# Reshaping a minibinder against a Mannheimia restriction endonuclease

The surface covered by the binder was a hydrophobic patch with a largely basic rim, on a Mannheimia restriction endonuclease (possibly one domain of it).

Target: MKLYKTKPLISNTPLFCPKEWMNNHNENGMLLRLIANMRLLGEFLRKTHPTFFSISDYKGVLATILIPSKELHQNLNKPGDIDMLIIPYTENNIVFSESLAVEAKVIRASYEQQGKSPKKFGFTQAQGLYDIGFPYVAICHFIVSDISPSHTWEKMLVGTVGNNDTLHSLRECFIDRLPLSLIERAQGRLLNNRKNPHIGVCSCYMNSNYHSNDELFIPEGSVCTKNMSDLEFVAYIEEYYRKNWRKFFNILKNKPHE

Starting 86-residue minibinder: MIDVKVNGWEKSEEDPSLKVGFAVSDELDVLYKIVQEGDKVYVVAFYPDNSVEETVLEKISDDSFDGEEYKLFKNEDGEIILRIKD

Backbone model:
């Protein structure tokens, strides 16, 4: 039976979000912005999915959001809804056994309040996703903030890595260091509070005021470990995709140098 | 009744029988993913209340698809329009 995929999102495609989702930084808007930003999604996967970039056969991922647990299996004992589901594919196969379920939270920090943390980190929900059988489970903390005062910005050397691993287009830029500091703080809190080391954790800066700068602030993360009891549940993931494939966005693999 | 422009309405290179496009209604706060498969068009709406809904439209002419909630058509300027019905 043929399993369809929709057309991949085009590189540099503008966000396909309503203005309110971008302006309010709500959780669902942040998830769609991650999906629509092929480079940032690639960095997220590099930090959380243990095999996606080590296996050359993968061509991309299929991703969607807002999956009610009951649509996967009507007798599920809750973790509630799945915030994001990511399924890698090769040229010939959709690899449901390598699916990644993501629990997301938003941190609204500022220069004046850099220690902001979420009330709930998401570990309870992520543990539930792990327990029901998802092959990989990760938590992503999306961080938004204001801009630090311009006098605190630091001069940094910025360049582009070419196809032959050659660094070129070097230039000096003044960079707001606040996003990097917030990423470090958030990732430290995730690691310090994590009880289940099989669950991946990632801290990802995303702010509409830095629309292009999201690519400059590389996420920090810790990779998932594969769940041993995933075979029966993988069949439910496949059936969900078969019925709902049009809900999935197709994102090509972003190579390390592209 | 709200008309929104569909962006990126092109054939899928992996499956030329499919067309995919995207539309946004800032008034309704909704993202639409639109998929044509043969004589049917599917509108996938991502709502602000975190729900996602798929609706099917049937072909009524070469460039037009219609249903209870939506119509997809080409306007006088050649733009693809998703009409959101009241």
């Amino acid at each position: 039976m043929k399993l369809y995929k929709t057309k991949p999102l085009i590189s540099n495609t503008p966000l396909f979000c309503p203005k309110e989702w971008m302006n309010n930084h709500n959780e669902n808007g942040m998830l769609l912005r991650l999906i629509a930003n092929m480079r940032l999604l690639g960095e997220f996967l590099r930090k959380t999915h243990p095999t996606f970039f080590s296996i050359s056969d993968y061509k991309g991922v299929l991703a969607t959001i807002l999956i009610p647990s009951k649509e996967l299996h009507q007798n599920l004992n809750k973790p509630g809804d799945i915030d994001m589901l990511i399924i890698p594919y090769t040229e010939n196969n959709i690899v449901f056994s390598e699916s990644l379920a993501v629990e997301a939270k938003v941190i609204r920090a500022s220069y004046e309040q850099q220690g902001k943390s979420p009330k709930k980190f998401g570990f309870t929900q992520a543990q539930g996703l792990y327990d029901i059988g998802f092959p990989y489970v990760a938590i992503c903390h999306f961080i938004v903030s204001d801009i630090s005062p311009s006098h605190t910005w630091e001069k940094m050397l910025v360049g582009t890595v070419g196809n032959n691993d050659t660094l070129h287009s070097l230039r000096e830029c003044f960079i707001d260091r606040l996003p990097l500091s917030l990423i470090e703080r958030a990732q430290g809190r995730l690691l310090n509070n994590r009880k289940n080391p099989h669950i991946g954790v990632c801290s990802c800066y995303m702010n509409s005021n830095y629309h292009s700068n999201d690519e400059l602030f590389i996420p920090e993360g810790s990779v998932c470990t594969k769940n041993m009891s995933d075979l029966e549940f993988v069949a439910y993931i496949e059936e969900y995709y078969r019925k709902n494939w049009r809900k999935f966005f197709n994102i090509l693999k972003n190579k390390p140098h592209e | 009744m709200i008309d929104v422009k569909v962006n990126g309405w092109e054939k899928s290179e992996e499956d030329p029988s499919l067309k995919v496009g995207f539309a946004v209604s800032d008034e309704l706060d909704v993202l639409y993913k639109i998929v044509q498969e043969g004589d049917k068009v599917y509108v996938v709406a991502f709502y602000p209340d975190n729900s996602v809904e798929e609706t099917v439209l049937e072909k009524i002419s070469d460039d037009s698809f219609d249903g209870e909630e939506y119509k997809l058509f080409k306007n006088e300027d050649g733009e693809i329009i998703l009409r959101i019905k009241d």

All structures and binding effects were computed by a model, not measured. Each mutant paired two binder mutations and was compared with the best design so far, initially the starting sequence.

## D to E at position 26, F to L at position 46

The binder's loop residue D26 salt-bridged target K19, while its strand residue F46 packed against target I65 and F249. The mutant was predicted to be very harmful. No reliable pose emerged, though leucine may have underfilled the hydrophobic patch.

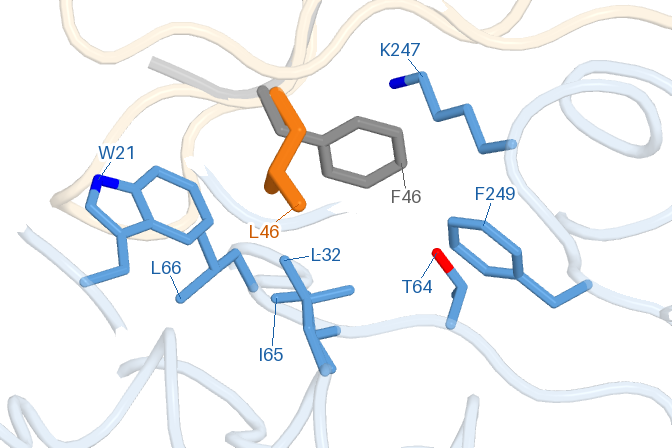
F to L at position 46, overlaid on the earlier pose near target I65 and F249 (old side chain gray, new orange, target blue). Only one of the repeated predictions is pictured each time, with dashes for its possible hydrogen bonds; the text counts only contacts that most of the models share.

## K to P at position 11, P to L at position 48

Both sat in binder loops, K11 grazing target K7 and P48 grazing target W21. This pair was predicted to boost binding and was carried forward. P11 made no lasting contact, but L48 packed on W21 and its backbone hydrogen-bonded to target N26. Leucine's longer reach plausibly helped, although P11 may have contributed.

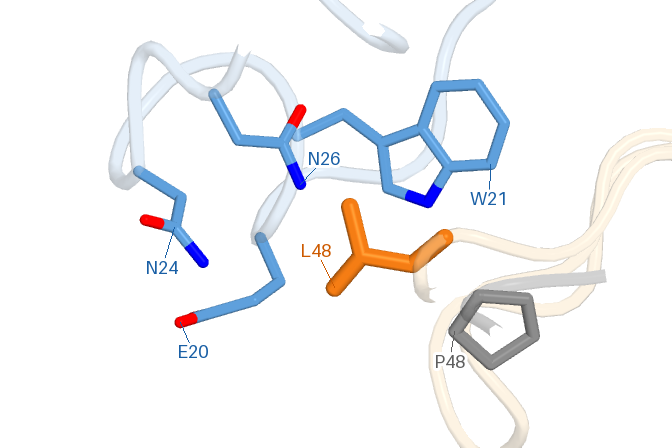
P to L at position 48, with target W21, N24 and N26.

## D to P at position 26, L to Y at position 31

Binder D26 hydrogen-bonded to the backbone of target K19, and L31, on a strand, touched target L15. Predicted binding diminished sharply, leaving no trustworthy pose. Proline cannot make aspartate's hydrogen bond, and tyrosine may have crowded the patch.

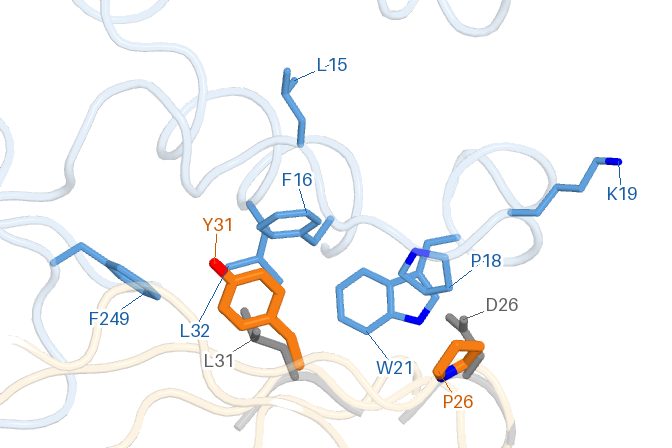
L to Y at position 31 and D to P at position 26, with target L15, K19 and W21.

## D to E at position 26, D to K at position 49

Binder D26 rested against target K19, whereas loop residue D49 had no stable partner. The mutations were predicted to be helpful, and both were kept. E26 retained the hydrogen bond to K19's backbone and also reached target P18. K49 only brushed the target, but neighboring L48 gained target N24. Broader packing may explain the gain, which also cast suspicion on L46 in the first mutant.

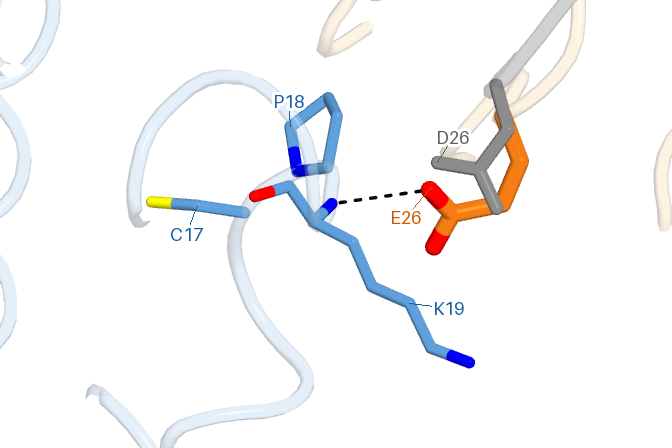
D to E at position 26, with target P18 and K19.

## D to G at position 15, D to E at position 29

The binder's loop residue D15 salt-bridged target K2, and its strand residue D29 lay against target E20. The changes were predicted to diminish binding. Glycine gave up the salt bridge, and E29 brought its charge close to E20, so lost attraction and added repulsion were both plausible causes.

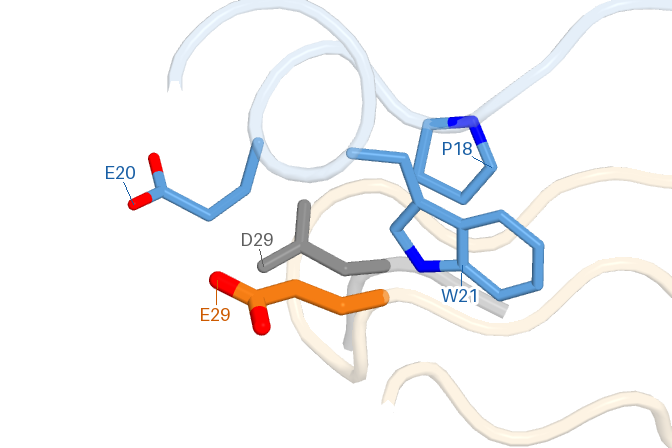
D to E at position 29, with target E20 and W21.

## L to H at position 18, Y to S at position 47

In the binder's loops, L18 packed on target Y4 and W245, and Y47 skimmed target W21 and N28. The mutant was predicted to be harmless but no better, and was not kept. H18 held only W245, while S47's backbone hydrogen-bonded to N28, perhaps offsetting the loss.

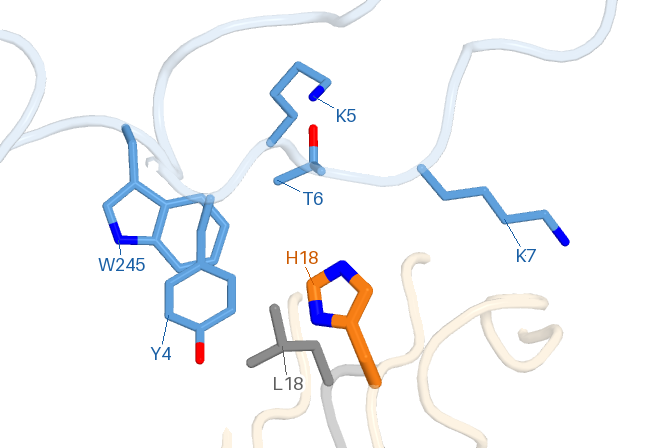
L to H at position 18, with target Y4 and W245.

## V to Y at position 35, Y to G at position 42

These binder strand residues both packed on target R246, with V35 also touching target W245. A large loss of binding was predicted. Y35 hydrogen-bonded to R246 but left W245, and G42 lost contact. Apparently the new ring could not replace the old, though glycine may also have destabilized the strand.

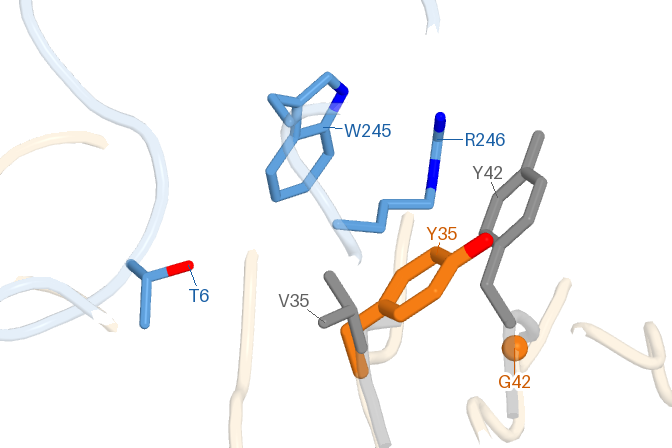
V to Y at position 35 and Y to G at position 42, with target W245 and R246.

## E to D at position 14, V to F at position 35

Binder E14, in a loop, barely reached target K5, while V35 sat against target W245 and R246. This mutant was predicted to be harmful. D14 stayed peripheral, but F35 spread onto target T6, and binder K33 lost its hydrogen bond there. The ring probably displaced a useful neighbor.

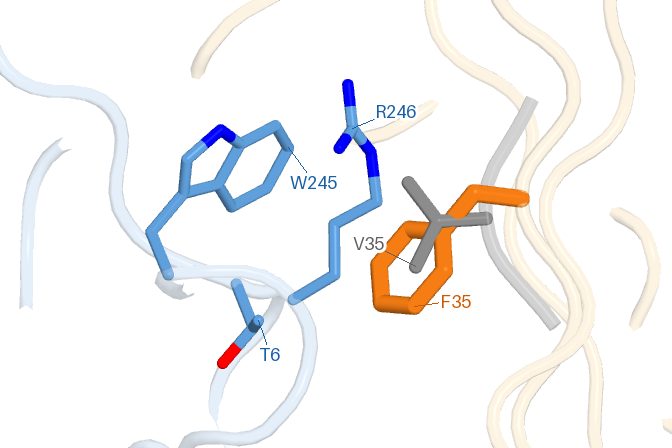
V to F at position 35, with target T6, W245 and R246.

## E to W at position 14, Y to D at position 42

Binder E14 lay at the margin near target K5, and Y42 leaned on target R246. The pair was predicted to diminish binding greatly. Without a credible pose the cause was uncertain, but removing Y42 had again accompanied a large loss, suggesting that charge was no substitute for its ring.

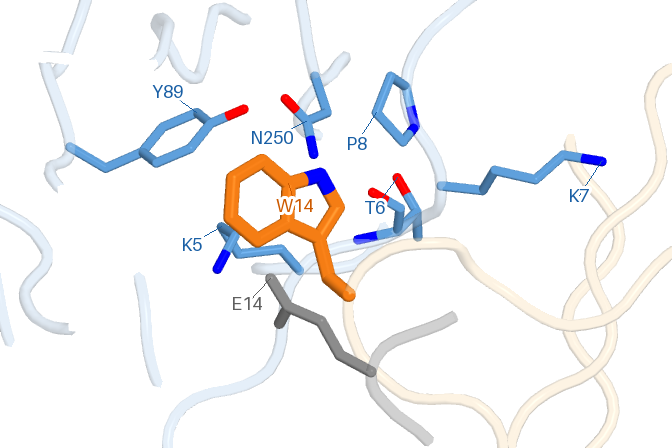
E to W at position 14, overlaid on the earlier pose near target K5 and K7.

## S to G at position 25, V to L at position 30

Both binder strand residues lightly touched target P18, and V30 also grazed target W21. Predicted binding diminished. G25 lost contact, L30 added none, and binder L48 slipped off target N24. These small shifts explained little, though both replacements favor strands less than the originals.

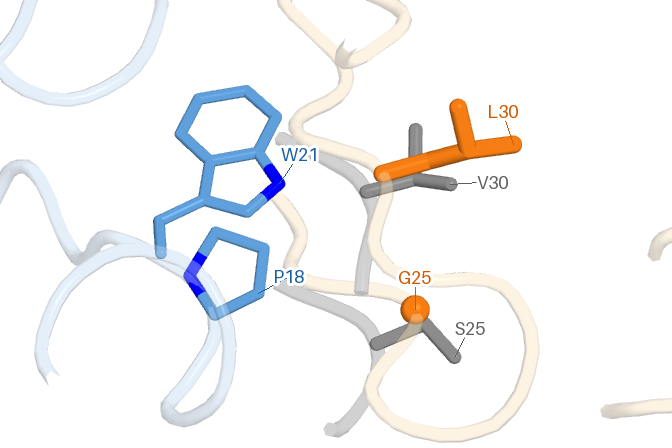
V to L at position 30 and S to G at position 25, with target P18 and W21.

## E to D at position 26, V to Y at position 52

Binder E26 covered target P18 and K19, and loop residue V52 packed on target K247. The combination was predicted to be harmful. Y52 added a hydrogen bond to K247, but D26 fell short of P18. That fitted a preference for the longer acid, without clearing tyrosine of blame.

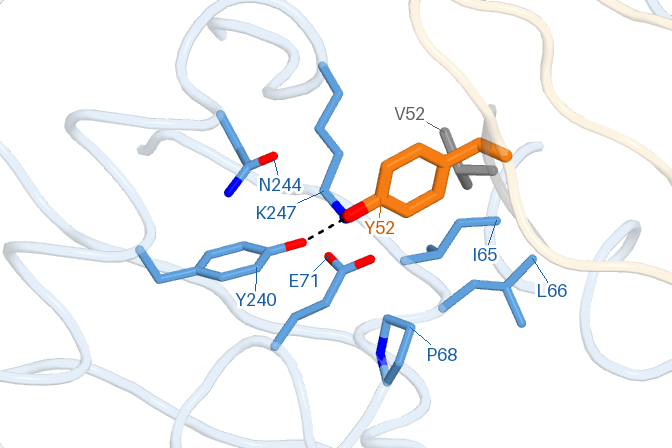
V to Y at position 52, with target L66 and K247.

## V to M at position 30, V to E at position 44

On the binder's strands, V30 brushed target P18 and W21, while V44 packed against target R246 and K247. The prediction was strongly harmful. The binder adopted another pose, with M30 on R246 and E44 barely reaching target K7. Valine probably suited the hydrocarbon stems of those basic side chains better than an acid did.

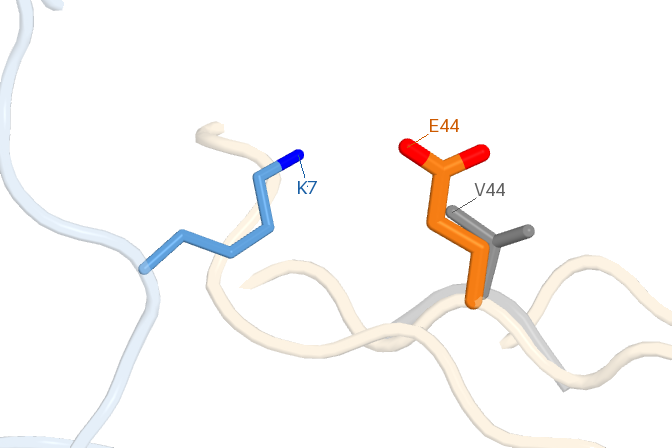
V to E at position 44, with the binders superimposed near target K7.

## S to N at position 25, L to F at position 31

Binder S25 just touched target P18, and L31 nestled against target W21 and F249. These mutations were predicted to diminish binding. N25 lost contact. F31 additionally reached target L15 and L32, but binder F46 lost L32 and L48 lost target N24, suggesting crowding.

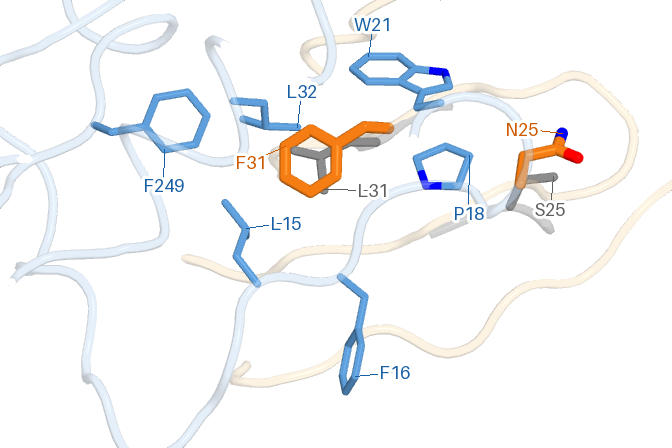
L to F at position 31 and S to N at position 25, with target L15, W21, L32 and F249.

## E to R at position 10, V to N at position 52

The binder's loop residue E10 salt-bridged target K7, and V52 rested on target K247. The mutant was predicted to be severely harmful and could not be placed reliably. Arginine likely turned attraction into repulsion, while asparagine offered less nonpolar surface.

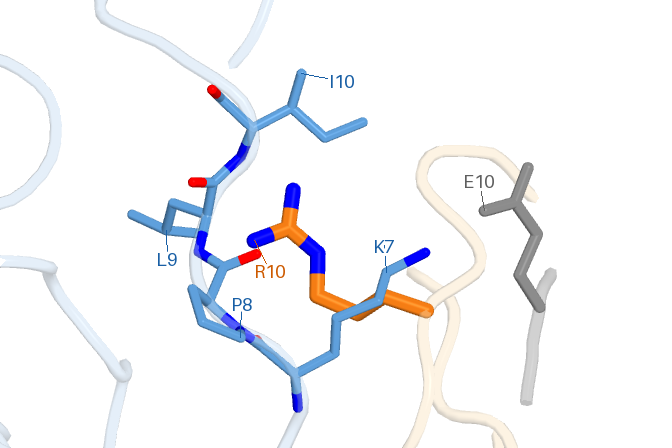
E to R at position 10, overlaid on the earlier pose near target K7.

## F to Q at position 22, L to G at position 48

Binder F22, on a strand, packed on target L9 and F249, while L48 lay against target W21, N24 and N26. Predicted binding fell steeply, and no dependable pose remained. Stripping two hydrophobic anchors at once was the likely reason.

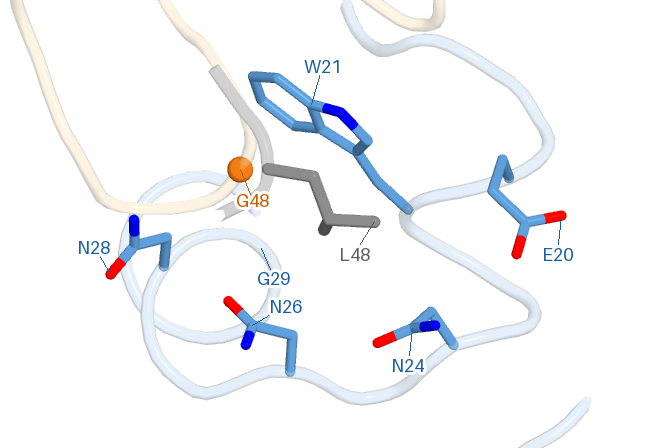
L to G at position 48, overlaid on the earlier pose near target W21, N24 and N26.

## What the target wanted

The best design overall carried P11, E26, L48 and K49, and was predicted to bind far better than the start.

Final design: MIDVKVNGWEPSEEDPSLKVGFAVSEELDVLYKIVQEGDKVYVVAFYLKNSVEETVLEKISDDSFDGEEYKLFKNEDGEIILRIKD

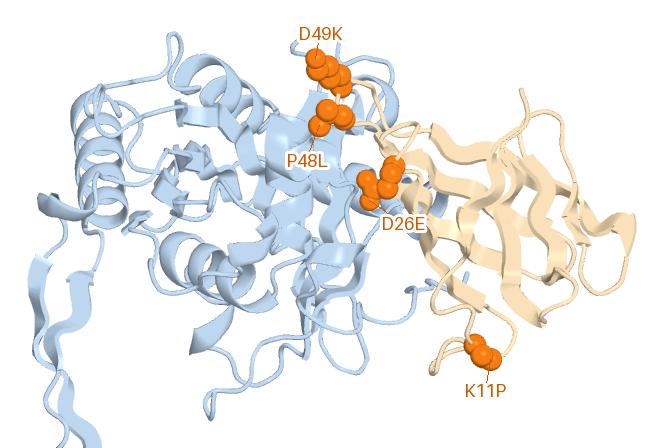
The final complex, target pale blue and binder pale orange, with changed side chains as orange spheres.

Although paired mutations left individual roles uncertain, the predictions favored a hydrophobic binder center: F22, L31 and F46 around target F249, with L48 on target W21. Around target R246 and K247, they favored the binder's Y42 ring and compact valines at 35, 44 and 52, with binder K33 hydrogen-bonded to target T6.

At the rim, they favored binder acids: E10 facing target K7, D15 facing target K2, E37 and E54 facing target R246, and E26 reaching target P18 and K19. They disfavored rings at binder positions 31 and 35, a longer acid at 29, a positive charge at 10, and small or polar replacements for the hydrophobic anchors.